# Reshaping a nanobody against a Gp15 family protein

Our target was a Gp15 family bacteriophage protein from Carnobacterium, possibly a single domain of it.

Here is its sequence: MLSLAYQTENEIEINDKKYVVDMSYDNIIRLFDLLEDTTIDDLNKIFIGMKMLLDCNVLEKDKTCDMEMLVAAFLTIKTEFIIDKGNGESLLDLQGNPMPQPKSKELYSLNHDADYIYASFVQAYGIDLIEVQGELDWRKFNALLQGLPSDTRFKEVVDIRQRPFATGKGSQKENKNLRDLKNMYALPGHNVEEGE

And here is the nanobody we started from: QVQLAESGGGLVQPGGSLRLSCSASGGIDNIYYMGWYRQAPGKQRELVASILLIYEGRTNYADSVKGRFTISRDNVEKRVYLEMNNLKPEDTAVYYCNAYKRGRHYWGQGTQVTVSS

Predicted starting complex, target first:
Amino acid sequence: MLSLAYQTENEIEINDKKYVVDMSYDNIIRLFDLLEDTTIDDLNKIFIGMKMLLDCNVLEKDKTCDMEMLVAAFLTIKTEFIIDKGNGESLLDLQGNPMPQPKSKELYSLNHDADYIYASFVQAYGIDLIEVQGELDWRKFNALLQGLPSDTRFKEVVDIRQRPFATGKGSQKENKNLRDLKNMYALPGHNVEEGE
Amino acid sequence: QVQLAESGGGLVQPGGSLRLSCSASGGIDNIYYMGWYRQAPGKQRELVASILLIYEGRTNYADSVKGRFTISRDNVEKRVYLEMNNLKPEDTAVYYCNAYKRGRHYWGQGTQVTVSS
């Protein structure tokens, strides 16, 4: 999480030794690609991911560090540096049971929408995302992404995906046009069925 | 950019053995995971065996090859081997070397393994 008062944390401590985490936005996108890979088992994802994040062989540099410590460090980096907590989740009912959560519909993909995101960053901020690979921190990238103005290409596409169909008399033409737009910008595997 | 070269395929009788080799070249930095996949005609490519090139070199095997196939590595040259023993007709396929680098899988051209009497 970004802080205006304090410098962004890029270090993690494992077994009393400090390691710098590569928090560049492109490395984190690649980490997400790794985590979504269906051909690599979960434990190997953690080991490969830790090598990507720290750019060293921790177990070779510290013979007293074991695989469980490495797994714990990975989870700490993920939860503390990468995942933006506290948004969009219902908590508990009055009896303390988990409430049924509406499944959030995926509204964008960093890979499939890359052209829209790239163009929008140039338009809004004058930032060429390719030129800042390896440099722009993920947390800053994510804040800028969420803060893109509504007149940018990326925000227009996201709005089309989430805009509900109109109801009432005379809405058929509007809904046909919206359905055509939703079909044009649909993410892979998403179905633009039934407005109404 | 990453180039993978397989060797060691061929024709063998059931119960026979083959040893596949794969070497990586061209931008081999940050290759941490390599493996072997196979594809029979009309089927999807499937994992046969994988090995980490980092840490203790954890291996994984498809259930259909456990106890018969062994994957091994040479981390310095980014090379992996697949020792295939007690081969069965069901093992007939094109075998592809795979390397994982920075979010992408790279594939060799494939080497044919045919198990037939």
């Amino acid at each position: 999480m970004l802080s205006l008062a304090y410098q962004t944390e890029n270090e993690i401590e494992i077994n009393d030794k400090k390691y710098v985490v590569d928090m560049s936005y492109d490395n984190i996108i690649r980490l997400f690609d790794l985590l979504e890979d269906t051909t690599i088992d979960d434990l190997n994802k953690i080991f490969i991911g830790m090598k990507m994040l720290l750019d060293c062989n921790v177990l070779e540099k510290d013979k007293t560090c074991d695989m469980e410590m490495l797994v714990a460090a990975f989870l700490t980096i993920k939860t503390e540096f990468i995942i933006d907590k506290g948004n969009g989740e219902s908590l508990l009912d009055l009896q303390g049971n988990p409430m049924p959560q509406p499944k959030s519909k995926e509204l964008y993909s960093l890979n499939h929408d890359a052209d829209y995101i790239y163009a929008s960053f140039v338009q809004a901020y004058g930032i060429d995302l390719i030129e800042v690979q390896g440099e722009l921190d993920w947390r800053k990238f994510n804040a800028l992404l969420q803060g893109l103005p509504s007149d940018t290409r990326f925000k227009e596409v996201v709005d089309i995906r989430q805009r509900p169909f109109a109801t009432g008399k005379g809405s058929q033409k509007e809904n046909k046009n919206l359905r055509d737009l939703k079909n044009m910008y649909a993410l892979p595997g998403h179905n633009v069925e039934e407005g109404e | 950019q990453v180039q993978l070269a397989e060797s060691g395929g061929g024709l063998v009788q059931p119960g026979g053995s083959l040893r596949l080799s794969c070497s990586a070249s061209g931008g081999i930095d940050n290759i941490y995971y390599m493996g072997w996949y196979r594809q029979a005609p009309g089927k999807q490519r499937e994992l046969v065996a994988s090995i980490l090139l980092i840490y203790e070199g954890r291996t994984n095997y498809a259930d259909s090859v456990k106890g018969r196939f062994t994957i091994s590595r040479d981390n310095v040259e980014k090379r992996v081997y697949l020792e295939m023993n007690n081969l069965k007709p069901e093992d007939t396929a094109v075998y592809y070397c795979n390397a994982y680098k920075r979010g992408r899988h790279y594939w060799g051209q494939g080497t044919q393994v045919t198990v037939s009497s």

The site spanned helices and loops of the target. It offered hydrophobic side chains, including L34, I40, F47, I48 and M52, alongside charged ones such as R30, D33, D37, D41 and K51. Numbering runs sequentially along each chain and follows no antibody scheme.

Every structure here, and every gain, loss or tie, was computed rather than measured. Each mutant was made from the best design so far and compared with it.

## 1. I28L

Let's begin in CDR1 with I28L, at an isoleucine that had no lasting contact with the target. On this prediction, the replacement made binding essentially no different. Leucine found no partner either, which probably explained the tie, although binder E56 lost touch with target M67. The starting design stayed.

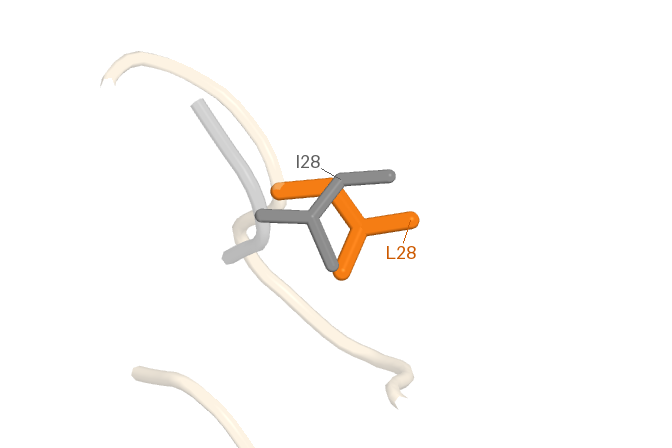
I28L, with the old side chain gray and the new one orange; target residues, blue in these close-ups, are too distant to appear here. The close-ups each come from a single predicted structure, whose polar contacts are dashed; a bond that most other predictions lack is treated as absent in the text.

## 2. Y33K

Y33K put lysine in place of a CDR1 tyrosine that rested against target I40 and I48. This mutant showed greatly reduced predicted binding and was dropped. It had no reliable bound arrangement, so we could not read its contacts. A charge beside two isoleucines was plausibly costly, since they offer nothing to replace the water it must shed.

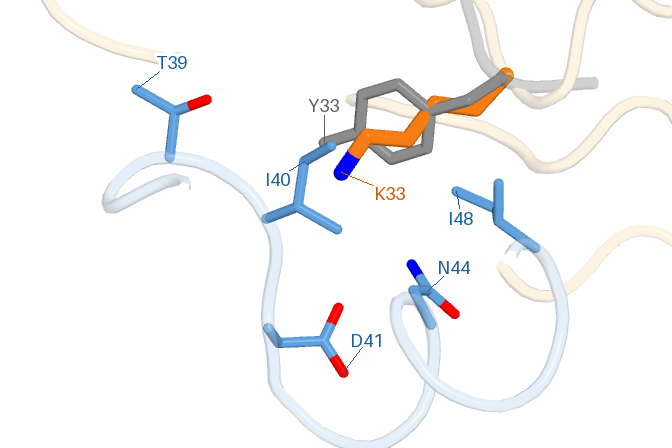
Y33K laid onto the earlier design's pose, with target I40, D41, N44 and I48.

## 3. Y32W and Y100I

Next came Y32W in CDR1 with Y100I in CDR3. Binder Y32 lay against target I48 and K51, and binder Y100 against target L34 and I40. With this pair, the modelled hold on the target loosened sharply, and neither was kept. The binder could not be placed with confidence. Extra bulk at 32 or the lost ring at 100 might have been responsible.

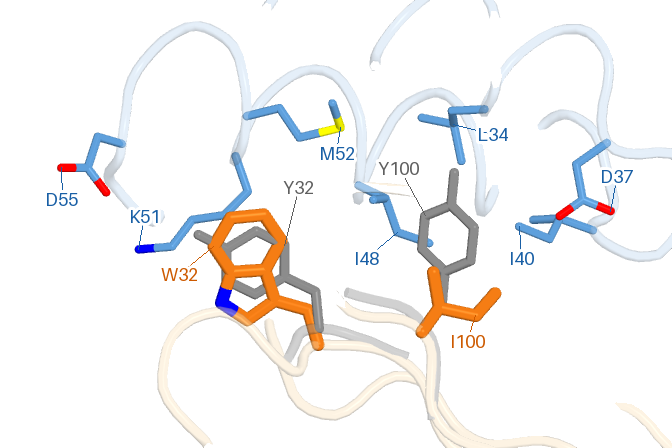
Y32W and Y100I, with target L34, I40, I48 and K51.

## 4. G103D

G103D added an acidic side chain to CDR3, where glycine had only grazed target D33. Given this replacement, the binder was expected to bind worse, so glycine stayed. The aspartate reached target R30 and D33, and repulsion between the two neighbouring acids probably outweighed any benefit from the arginine.

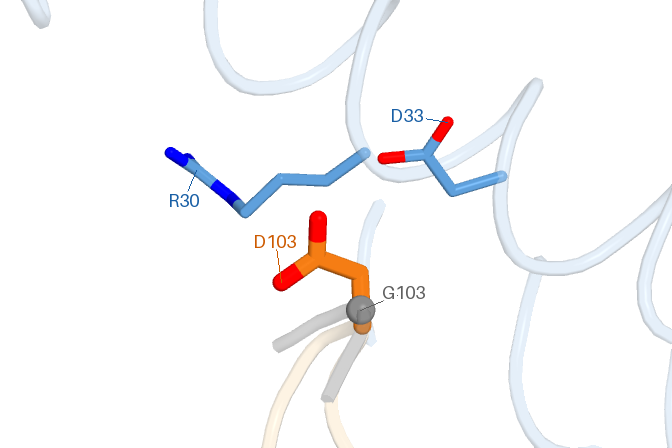
G103D, with target R30 and D33.

## 5. Y32L and G103E

Here Y32L removed the ring beside target I48 and K51, while G103E replaced the glycine near target D33. Put simply, the pair made the binder stick far less tightly in the prediction, and it was discarded. No dependable complex emerged. Another acid near target D33 was a reasonable suspect, but we could not separate its effect from the leucine's.

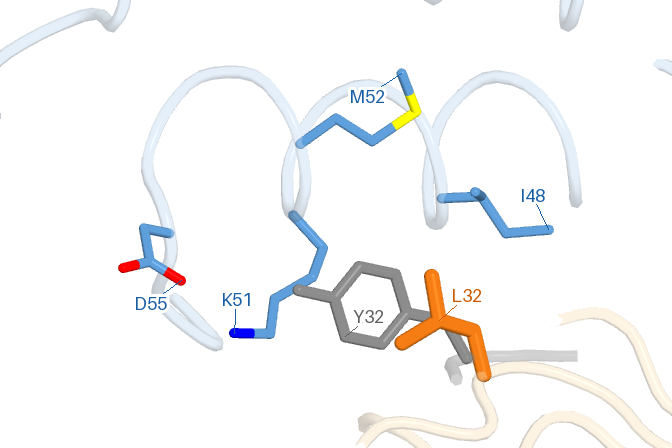
Y32L, with target I48, K51 and M52.

## 6. Y33M and L52Y

Y33M changed the tyrosine on target I40 and I48, and L52Y changed a CDR2 leucine nestled against target N44, F47 and I48. On this prediction, the two made binding much weaker, and neither went forward. The binder's position was uncertain. Tyrosine may have been too large for the leucine's space, though methionine could also have contributed.

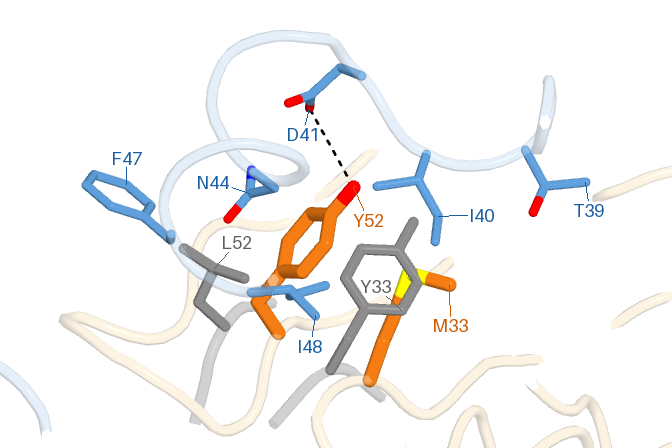
L52Y and Y33M, with target I40, N44, F47 and I48.

## 7. Y33L

Y33L exchanged that same tyrosine, on target I40 and I48, for leucine. The mutant showed improved predicted binding and became the best design so far.

Leucine kept both contacts. Elsewhere, binder Y55, E56 and H105 lost their respective contacts with target L70, M67 and I40, so the contacts alone did not explain the gain. Perhaps a compact, uncharged side chain suited the isoleucines better than either tyrosine or lysine.

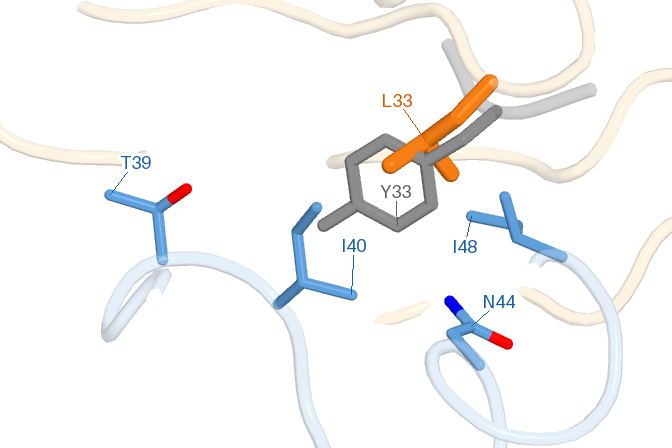
Y33L, with target T39, I40, N44 and I48.

## 8. L52F

With binder L33 in place, L52F put an aromatic ring where leucine met target N44, F47 and I48. With this replacement, the computed grip loosened greatly, and leucine was retained. There was no trustworthy structure to inspect. Since phenylalanine is also hydrophobic, shape was the likelier problem, a reading that also fitted the earlier mutant containing L52Y.

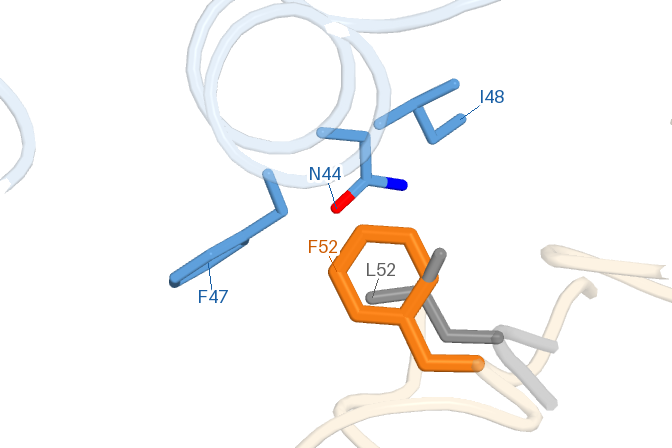
L52F, with target N44, F47 and I48.

## 9. R58T

R58T shortened a CDR2 arginine that formed a salt bridge with target D41, hydrogen-bonded to target N44 and leaned on target L43. Given threonine, the binder was predicted to bind worse, and the mutant was set aside. The new residue merely brushed target N44 and F47. It apparently lacked both the reach and the charge to do the arginine's work.

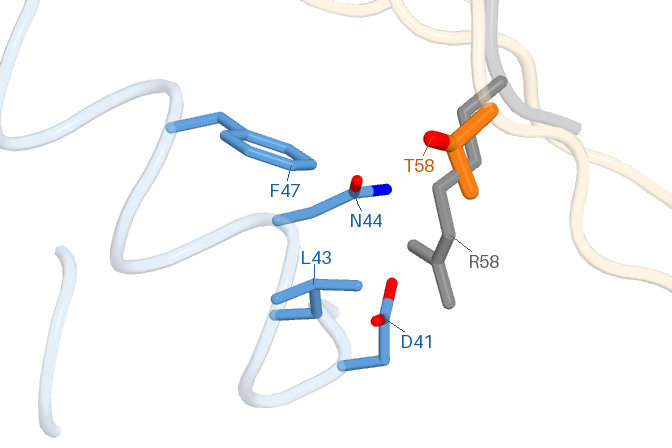
R58T, with target D41, L43, N44 and F47.

## 10. Y32F

Y32F took the hydroxyl off a tyrosine that by now touched target I48, K51 and M52. In short, the modelled binder stuck about as before, so tyrosine stayed. Phenylalanine held on to target I48 and K51 but lost M52, suggesting that neither the hydroxyl nor that contact added much.

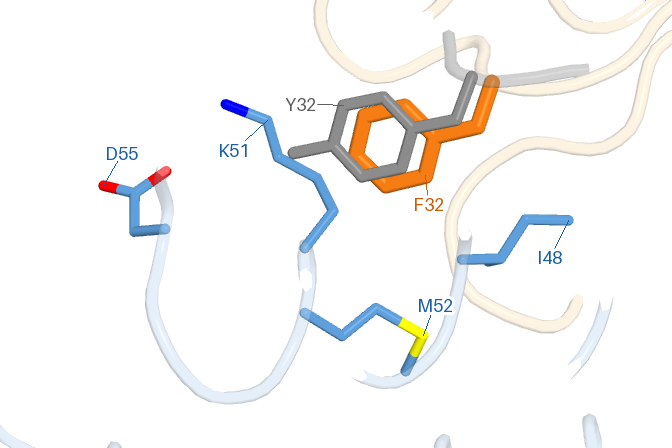
Y32F, with target I48, K51 and M52.

## 11. R58H and Y100W

R58H replaced the arginine engaging target D41, L43 and N44, while Y100W enlarged the ring on target L34, I40 and I48. On this prediction, binding became far weaker, and both were dropped.

Histidine touched target L43 and F47 without the salt bridge or hydrogen bond, and binder L52 lost target N44. Tryptophan kept the tyrosine's partners and added target M52. The missing polar bonds were a likely cause, although the larger ring may have hurt too.

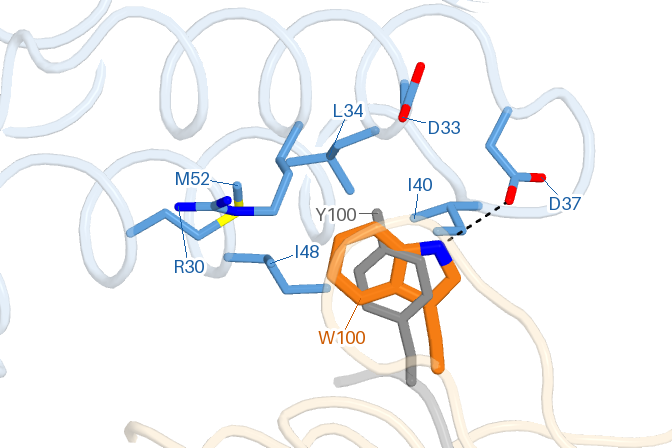
Y100W, with target L34, I40, I48 and M52.

## 12. Y100N

Y100N put a small amide in place of the ring covering target L34, I40 and I48. This mutant showed reduced computed binding and was not kept. Asparagine only skimmed target D37 and I40. It was presumably too short and polar to cover that hydrophobic patch.

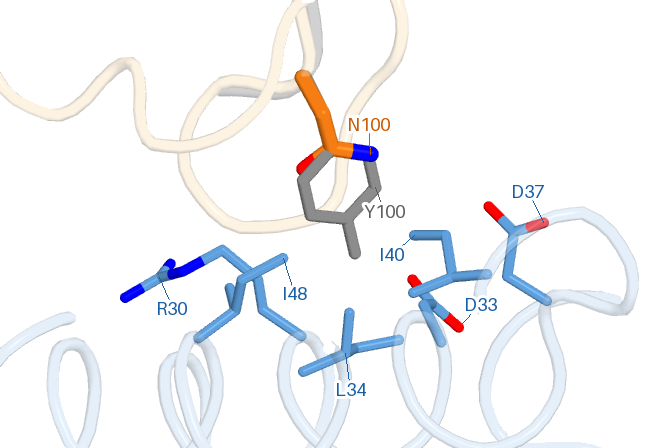
Y100N, with target L34, D37, I40 and I48.

## 13. E56P

Back in CDR2, E56P replaced a glutamate that no longer had a consistent target partner. With proline, the predicted hold tightened, and this became the best design so far.

Proline settled against target F47. Binder R58 also gained that ring, binder Y55 traded it for target E60, and binder Y100 lost target I48. Proline may have helped by offering the phenylalanine a nonpolar face, by stiffening the loop, or both.

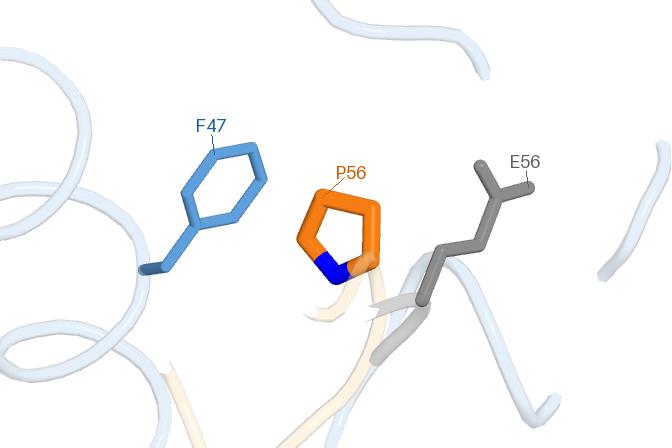
E56P, with target F47.

## 14. I54L and Y55E

I54L and Y55E changed two neighbours in CDR2. The isoleucine touched target K51, while the tyrosine lay along target N57, L59 and E60, with a backbone hydrogen bond to N57. Given both, the binder was expected to bind much the same, and neither was adopted.

Leucine touched target I48 and K51, and glutamate kept only target E60, a like charge. Binder N60 regained a hydrogen bond to target D41, and binder Y100 regained target I48. Gains and losses may have cancelled.

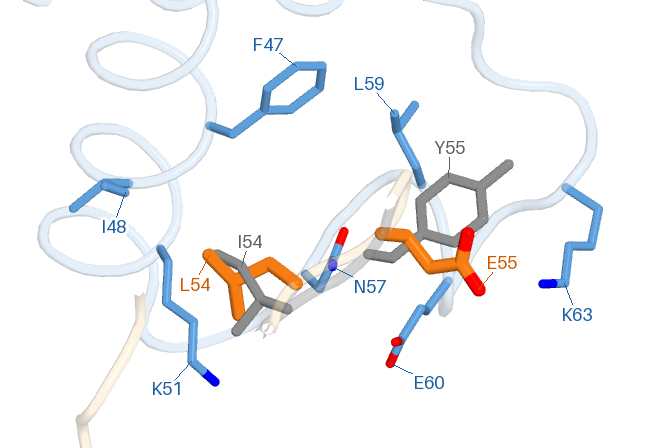
Y55E and I54L, with target I48, K51, N57, L59 and E60.

## 15. Y32D and G103T

Y32D put an acid where tyrosine met target I48, K51 and M52, and G103T replaced the glycine that grazed target D33. Put simply, the pair made the binder stick more tightly in the prediction, giving a new best design so far.

Aspartate kept target I48 and formed a salt bridge with target K51, while threonine rested on target R30 and M52. Binder I54, N60 and Y100 picked up target F47, D41 and I48 respectively, and binder L33 lost both its isoleucine contacts. The charge pair plausibly helped, as might filling position 103 without an acid, but neither replacement was tried alone.

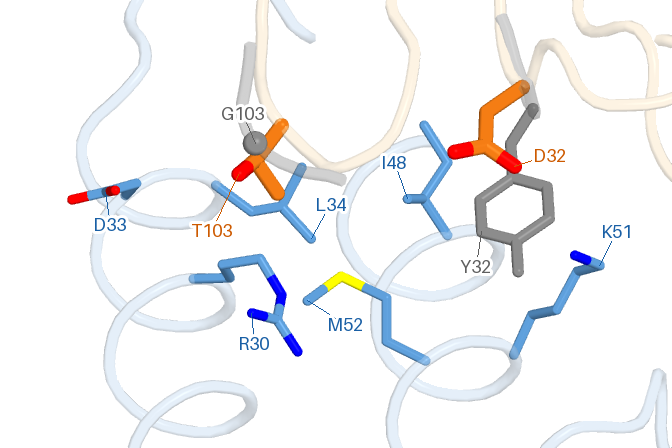
Y32D and G103T, with target R30, D33, I48, K51 and M52.

## 16. N30D and R102G

N30D changed a CDR1 asparagine with no stable target contact, and R102G removed a CDR3 arginine close to the like charge of target R30. On this prediction, binding was about the same, and the pair was not carried forward. Aspartate found no partner, and glycine scarcely reached target R30. Any repulsion had perhaps been mild, or its relief was offset by a more flexible loop.

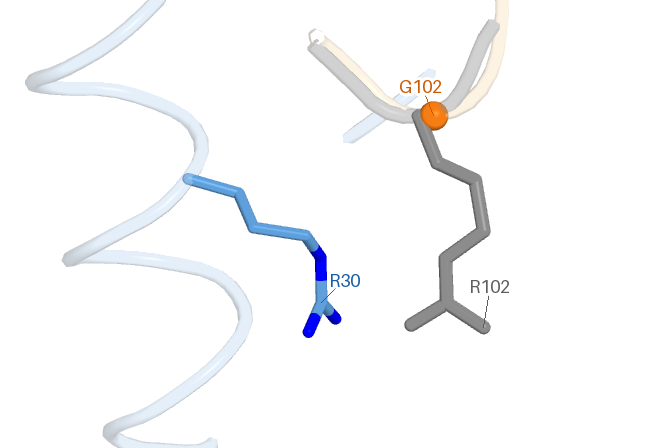
R102G, with target R30.

## What this target wanted

The overall best design carried Y32D, Y33L, E56P and G103T. Its predicted binding was far better than that of the start, and its interface was modelled with confidence.

Here is its sequence: QVQLAESGGGLVQPGGSLRLSCSASGGIDNIDLMGWYRQAPGKQRELVASILLIYPGRTNYADSVKGRFTISRDNVEKRVYLEMNNLKPEDTAVYYCNAYKRTRHYWGQGTQVTVSS

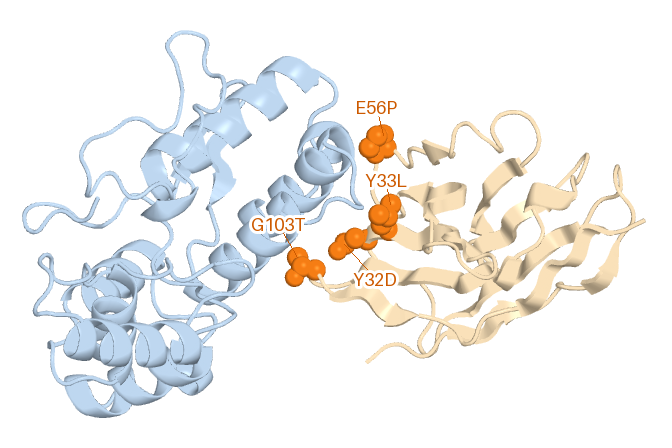
The final complex, with the target pale blue, the binder pale orange and the side chains changed from the start as orange spheres.

So what should we take away? The predictions favored well-fitted nonpolar contacts at the centre: leucine at binder 52 against target F47 and I48, proline at binder 56 on target F47, and tyrosine at binder 100 over target L34, I40 and I48. Leucine was also preferred at binder 33, although its direct contacts did not last.

Around that centre, they favored complementary charges. Binder R58 paired with target D41 and hydrogen-bonded to target N44. Binder D32 paired with target K51, a replacement supported only in combination with neutral threonine at binder 103. Binder positions 28, 30, 54, 55 and 102 tolerated the replacements tried, most of them in pairs.

The predictions argued against giving the binder lysine at 33, an aromatic ring at 52, a shorter side chain at 58, a small polar residue at 100, or an acid at 103 beside target D33.